Design review: a minibinder against [ribosomal protein bS18]-alanine N-acetyltransferase

The target was [ribosomal protein bS18]-alanine N-acetyltransferase.

Target sequence: MTQLQDLNASDVDSMMIIEQTCHSHPMSHKNMLSCFGGRYFSRGLYLEQALIGFYMAEMAGPDFTLMDICISPEYQGKGYAKKLLENLLDEATKRSAESIFLEVRVSNVAAIGLYESLGFNEMGLRKDYYPTEQGREDGKLMGLVLFSFS

Starting minibinder: MESERELQRNVLQALYIYRQVRRELRRHGGDKEEAAALARERAEDLRASSPDPDSGITEALVEEVIRSGADLDYPEIVERLKSMLREARSR

The two are predicted to dock like this:
């Protein structure tokens, strides 16, 4: 059965193995290491003592950002990314967050579909935000409102 | 409903621009005019790519954020936006 655990800087080597398999242009080891401590937090999903996925987030008061989410390729398509995102939503609620934002490659149709199924709304585009092998592609801006308008 | 989803998008767009105001303010040593100018540029880009670009409510919310975001913290801007939405919906 899977378990969620807090991640810290000592887990970066393990996280980088997954990061490099999930993204065509992965975050560098140095950049990942810089996202620990302070307002940053990360959670890992473990199966039988093995890290199989993670998310990285930043919280500044009620302002949440999902910075990264990865599932090891052999475990994709099994609902594990949804489990990680549900944990992020639970954490945001416990911490009285009012909004969550993310950016995602427009070509990542699967992730966009998952975010939409959890209530995220498309907000617009960041033109040529992400590098590709042959140039750049747009990023889609998405967000979730956690507060009531009443 | 589609109108409720549009309203949520409008608020998210305004809060996103608020984040840009605060980031640029930090980057530019508290220069409110530079932060507002850069946020306005970002707001124009966002409107051009928005799924519902004709929302007058979005324009009002974003303008308020650009006008006052350098001076209001996050809870204050959220309350300001909620107040504007309540007024708009009661008409």
């Amino acid at each position: 059965m899977t378990q969620l655990q807090d991640l810290n800087a000592s887990d970066v080597d393990s996280m980088m193995i997954i990061e490099q398999t999930c993204h065509s242009h992965p975050m560098s080891h140095k950049n990942m290491l810089s996202c620990f401590g302070g307002r940053y937090f990360s959670r890992g999903l473990y199966l039988e003592q093995a890290l199989i996925g993670f998310y990285m987030a930043e919280m500044a008061g009620p302002d949440f950002t999902l910075m990264d989410i990865c599932i090891s390729p052999e475990y994709q398509g099994k609902g594990y990314a949804k489990k990680l995102l549900e944990n992020l939503l639970d954490e945001a609620t416990k911490r009285s967050a009012e909004s969550i934002f993310l950016e995602v490659r427009v070509s990542n149709v699967a992730a966009i579909g998952l975010y939409e199924s959890l209530g995220f709304n498309e907000m617009g585009l960041r033109k040529d935000y992400y590098p590709t092998e042959q140039g750049r592609e747009d990023g889609k801006l998405m967000g979730l409102v956690l507060f009531s308008f009443s | 409903m589609e109108s409720e989803r549009e309203l949520q998008r409008n608020v998210l767009q305004a809060l996103y621009i608020y984040r840009q105001v605060r980031r640029e303010l930090r980057r530019h040593g508290g220069d409110k005019e530079e932060a507002a100018a850069l946020a306005r540029e970002r707001a124009e880009d966002l409107r051009a790519s928005s799924p519902d670009p004709d929302s007058g409510i979005t324009e009002a919310l974003v303008e308020e954020v650009i006008r006052s975001g350098a001076d209001l913290d996050y809870p204050e801007i959220v309350e300001r936006l909620k107040s504007m939405l309540r007024e708009a919906r009661s008409r």

Nothing was tested at the bench; every structure and every effect on binding is a model's prediction.

1. The first candidate carried Q13F, in the binder's first helix. Gln13 had rested against the target's Met123 and hydrogen-bonded to its backbone. Following Q13F, the binder was predicted to bind more weakly than the starting design. Phe13 only grazed Met123, and the binder's Arg9 also lost its hydrogen bond to the backbone of the target's Glu122. A phenyl ring cannot replace an amide as a partner for exposed backbone, and this one seemed to find little packing in return. The edit was dropped.

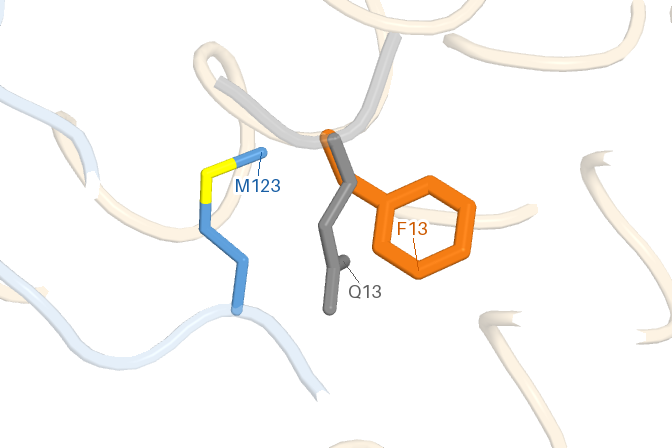
Q13F beside the target's Met123, with the old side chain in gray, the new one in orange and target residues in blue. These views use one predicted model apiece and draw its polar contacts as dashes; the text goes by what most predictions agree on, which may be fewer bonds.

2. This candidate combined V11F in the first helix with V78S in the fourth. Val11 had packed against the target's Phe147 and Phe149, and Val78 against its Glu98 and Phe147. Once both edits were made, the binder was expected to grip the target more tightly than the starting design did. Phe11 met the same two rings, while Ser78 hydrogen-bonded to Glu98. Elsewhere in the binder, Lys82 gained a salt bridge to Glu98 and Glu4 gained hydrogen bonds to the target's Ser148 and the backbone of Phe149, though Tyr74 lost its bond to the target's Ser99. A larger aromatic plausibly suited the phenylalanines, and a hydroxyl the carboxylate, but neither edit was tried alone. Both were kept, making this the best design so far.

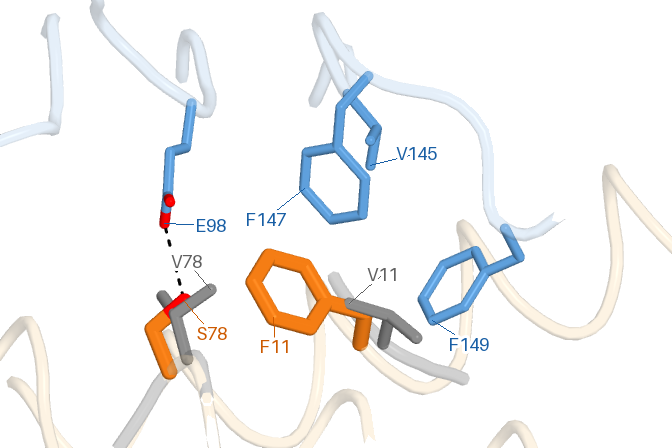
V11F and V78S with the target's Glu98, Val145, Phe147 and Phe149.

3. The next edit was L15R, in the first helix, where the leucine had packed against the target's Phe101. The computed verdict on L15R was a gain in affinity over the best design so far. Arg15 still lay against Phe101, and it also reached the target's Asp63 and Glu98, forming salt bridges with both. The binder's Tyr74 picked up contact with the target's Gly61. Arginine probably suited this spot because its long stem could cover the ring while its charged tip paired with the neighboring acids. L15R joined V11F and V78S in the best design so far.

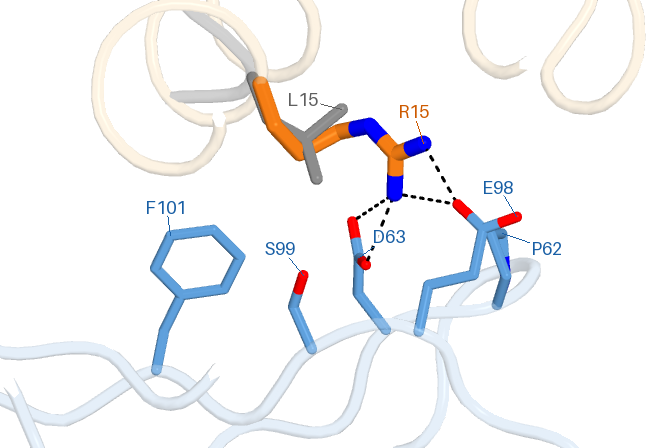
L15R among the target's Pro62, Asp63, Glu98, Ser99 and Phe101.

4. This candidate paired Q13F with R19L, both in the first helix. Gln13 had bonded to the backbone of the target's Met123, while Arg19 had packed against the target's Asp63 and Phe101 and hydrogen-bonded to its Thr65. Following these edits, modelled binding was weaker than for the best design so far. Phe13 again made only glancing contact, and the binder's Arg9 again let go of the target's Glu122 backbone. Leu19 kept the packing but could not bond to Thr65. The lost hydrogen bonds were a likely cause, although Q13F had already been unfavorable alone, so the share due to R19L was unclear. Neither edit was kept.

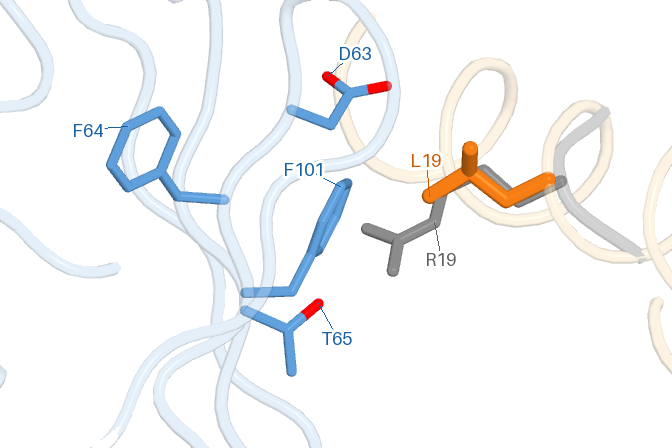
R19L with the target's Asp63, Phe64, Thr65 and Phe101.

5. Y16W enlarged an aromatic residue in the first helix that had packed against the target's Met123 and Leu141. With Y16W in place, the binder was expected to hold the target about as tightly as the best design so far did. Trp16 kept both contacts and extended to the target's Phe101 and Arg126, and the binder's Arg19 formed a salt bridge with the target's Asp63. The site apparently had room for either ring, but the contacts did not explain why the additions brought no benefit. Tyr16 stayed.

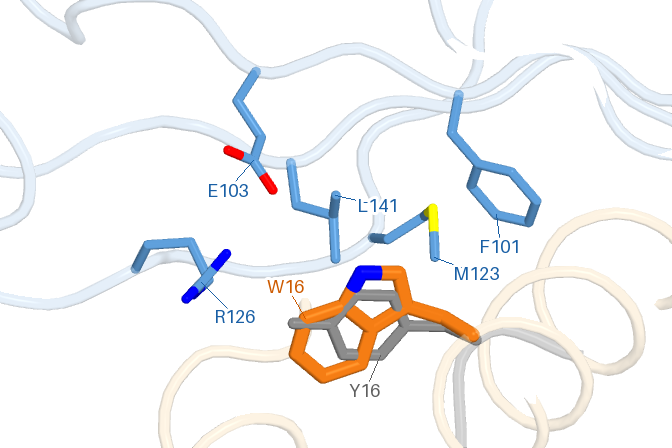
Y16W with the target's Phe101, Glu103, Met123, Arg126 and Leu141.

6. This candidate introduced P75R in the fourth helix, at a proline with no consistent contact with the target. The prediction for P75R was a loss in affinity relative to the best design so far. Arg75 merely brushed the target's Glu98 and formed no salt bridge, while the binder's Lys82 gained packing against the target's Phe149. These contacts did not account for the loss. Proline often fits well near the start of a helix, and it may have helped to position the adjacent Tyr74. The edit was set aside.

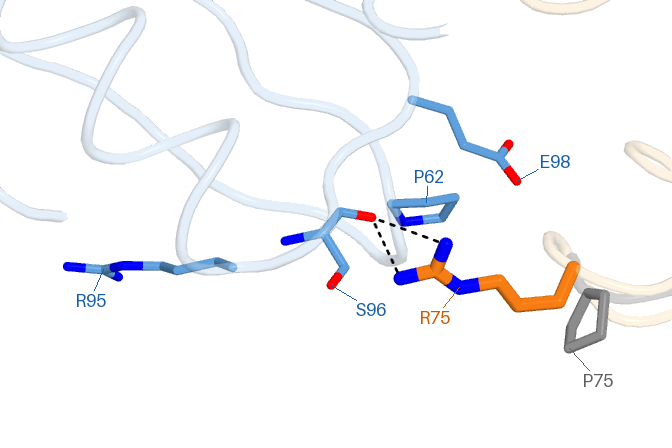
P75R near the target's Pro62, Arg95, Ser96 and Glu98.

7. Q8K placed a positive charge in the first helix, where Gln8 had packed against the target's Val145 and Phe149. Following Q8K, the binder was predicted to bind about as strongly as the best design so far. Lys8 lay against the same two residues, and nothing else changed at the interface. The contact probably depended on the hydrocarbon stem that glutamine and lysine share, with the tip mattering little. Gln8 was retained.

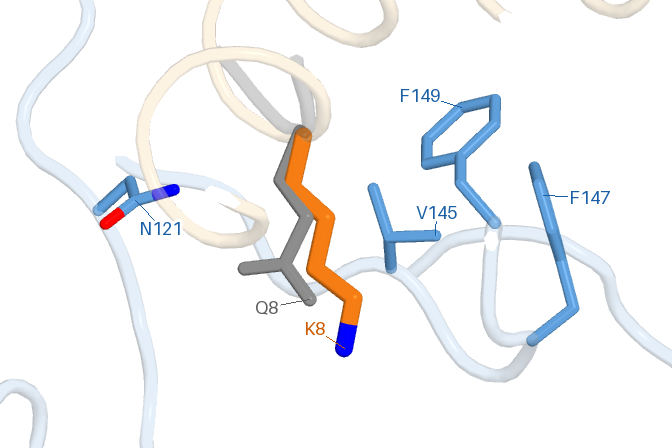
Q8K with the target's Asn121, Val145, Phe147 and Phe149.

8. This candidate brought together Y16W and R19L. Tyr16 had rested on the target's Met123 and Leu141, and Arg19 had lain against its Asp63 and Phe101 while bonding to Thr65. Once both edits were made, the modelled grip was looser than that of the best design so far. Trp16 made the same wider contacts as in candidate 5, and Leu19 kept its packing but lacked the hydrogen bond. Since Y16W alone had been neutral, R19L was the likelier cause. Leucine could cover Phe101 but offered nothing to the polar Thr65 or the acidic Asp63. Both edits were dropped.

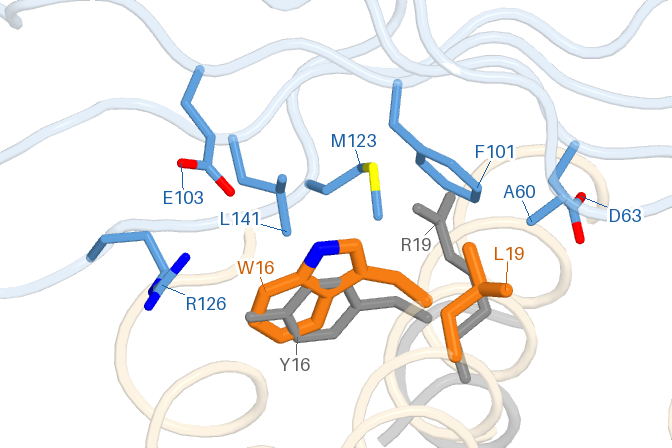
Y16W and R19L with the target's Asp63, Phe101, Met123, Arg126 and Leu141.

9. R26E reversed a charge farther along the first helix, at an arginine that had made no lasting contact with the target. The computed result for R26E was no real difference in affinity from the best design so far. Glu26 did not engage the target either, so the position was presumably too far from the interface for its charge to matter. The edit was not carried forward.

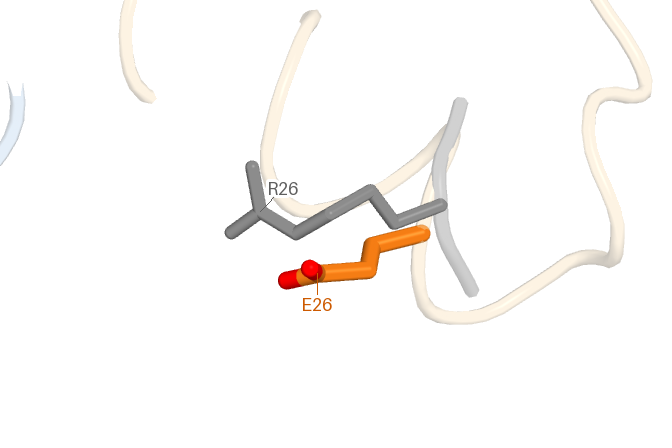
R26E, with no target residue close enough to be drawn.

10. Y74S removed a ring from the fourth helix that had packed against Gly61 and Pro62 in a loop of the target. Following Y74S, the binder was predicted to bind far more weakly than the best design so far. Ser74 made no stable contact with the target. The binder's Arg86 gained packing and a backbone hydrogen bond at the target's Phe149, and its Arg42 no longer sat near the target's like-charged Arg126, but these changes did not compensate. Glycine and proline offer a surface on which a broad ring can lie, and serine was probably too short to reach it. Tyr74 stayed.

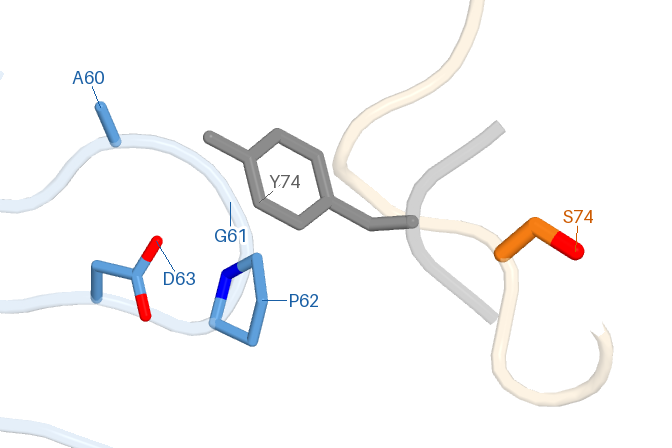
Y74S beside the target's Ala60, Gly61, Pro62 and Asp63.

11. This candidate combined Y16W with E79R in the fourth helix. Tyr16 had contacted the target's Met123 and Leu141, whereas Glu79 had no regular partner on the target. With both edits made, the expected grip was about as tight as that of the best design so far. Trp16 once more added the target's Phe101 and Arg126 to its contacts, and Arg79 stayed clear of the interface. The result matched Y16W alone, suggesting that the charge at position 79 mattered little. Neither edit was adopted.

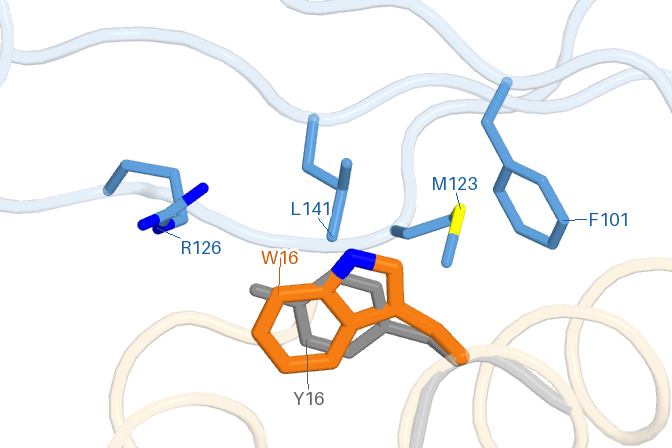
Y16W against the target's Phe101, Met123, Arg126 and Leu141.

12. Q8K and R26E were next tried together. Gln8 had packed on the target's Val145 and Phe149, and Arg26 had been out of contact. The prediction for the pair was essentially unchanged affinity compared with the best design so far. Lys8 preserved the packing and Glu26 found no partner, just as when each was tried separately. The two positions appeared to tolerate these edits independently, and neither edit was kept.

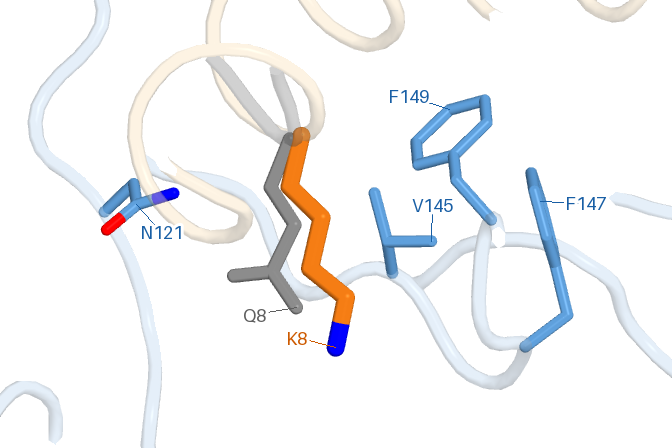
Q8K near the target's Asn121, Val145, Phe147 and Phe149.

13. This candidate carried E4Q in the first helix and R86H in the fourth. Glu4 had hydrogen-bonded to the target's Ser148 and to the backbone of Phe149, on which it also packed, while Arg86 had bonded to the backbone of Ser148. Following these edits, predicted binding was much weaker than for the best design so far. Gln4 and His86 each only skimmed Phe149, and the hydrogen bonds were gone. Glutamine is a weaker acceptor than glutamate, and histidine lacks the reach of arginine, so the pair may have released the end of the target chain. The loss could not be assigned to either edit alone, and both were dropped.

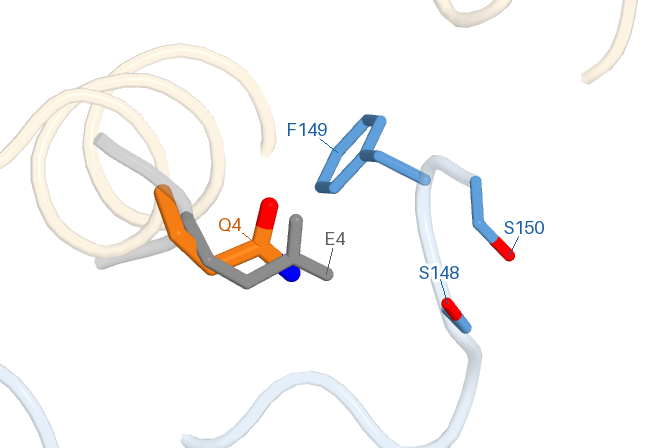
E4Q beside the target's Ser148, Phe149 and Ser150.

14. L12F enlarged a residue in the first helix that had nestled among the target's Phe101, Met123, Gly143 and Val145. Once L12F was made, the binder was expected to grip far more loosely than the best design so far did. Phe12 kept those neighbors and also touched the target's Ser99 and Leu141, while the binder's Arg5 lost its hydrogen bond to the backbone of the target's Phe120. The wider contact may have reflected crowding, with the rigid ring nudging the helix out of a hollow that leucine already filled. Leu12 was retained.

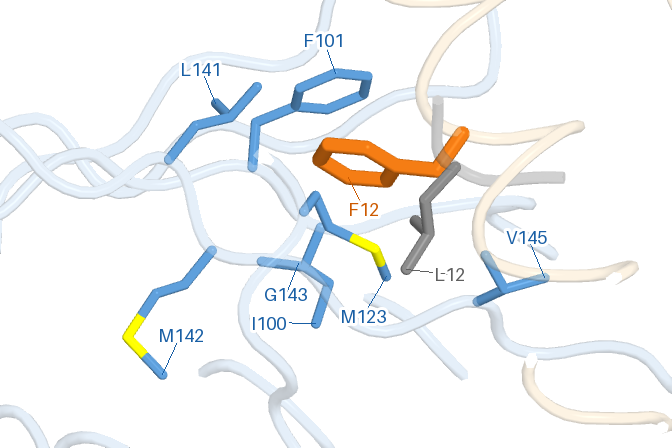
L12F among the target's Phe101, Met123, Leu141, Gly143 and Val145.

15. This candidate combined R19M with Y74H. Arg19 had packed on the target's Asp63 and Phe101 and bonded to its Thr65, and Tyr74 had covered the target's Gly61 and Pro62. The computed verdict was a large loss in affinity against the best design so far. Met19 kept the packing without the hydrogen bond, as leucine had. His74, like serine, failed to hold the loop. The binder's Arg86 again engaged the target's Phe149, and its Glu79 came close to the like-charged Glu98 of the target. The resemblance to Y74S suggested that the smaller, more polar ring was responsible for much of the loss, though the edits were not separated. Neither was kept.

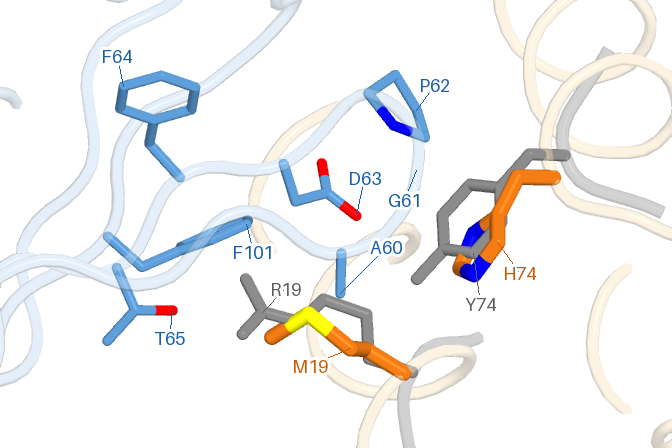
R19M and Y74H with the target's Gly61, Pro62, Asp63, Thr65 and Phe101.

The best design overall was candidate 3, carrying V11F, L15R and V78S. It was predicted to bind far better than the starting design, and its interface was modelled with confidence.

Final sequence: MESERELQRNFLQARYIYRQVRRELRRHGGDKEEAAALARERAEDLRASSPDPDSGITEALVEEVIRSGADLDYPEISERLKSMLREARSR

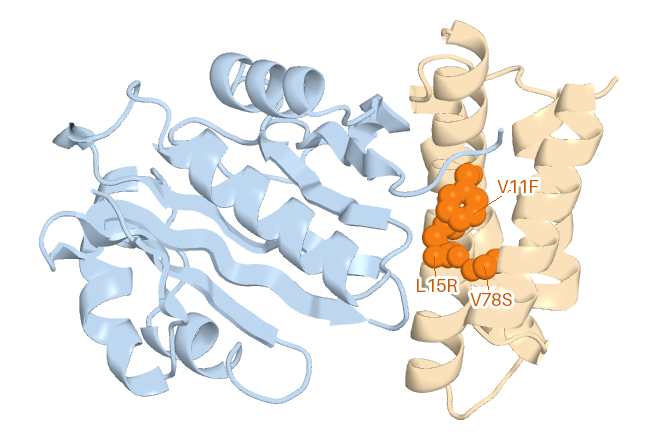
The whole final complex, with the target in pale blue, the binder in pale orange and the side chains that differ from the start as orange spheres.

The predictions favored a binder that laid its first helix across the target's strands and used its fourth to engage the neighboring loops. For packing, they favored leucine at binder position 12, in the hollow around the target's Phe101 and Val145, and tyrosine at 74, over the target's Gly61 and Pro62. Phenylalanine at 11, against the target's Phe147 and Phe149, was favored together with serine at 78, bonded to the target's Glu98.

The polar contacts called for arginine at binder position 15, between the target's Asp63 and Glu98, probably arginine at 19 for its Thr65, and glutamine at 13 for its Met123 backbone. The binder's Glu4 and Arg86 were best kept as a pair for the target's Ser148 and Phe149. Position 16 accepted tyrosine or tryptophan, position 8 accepted glutamine or lysine, and charge reversals at 26 and 79 made little predicted difference.

The predictions argued against phenylalanine at 12, smaller residues at 74, arginine in place of Pro75, and nonpolar replacements for the hydrogen-bonding side chains at 13 and 19. Touching more of the target did not by itself raise predicted affinity; the favored side chains matched the size and chemistry of the surface they faced.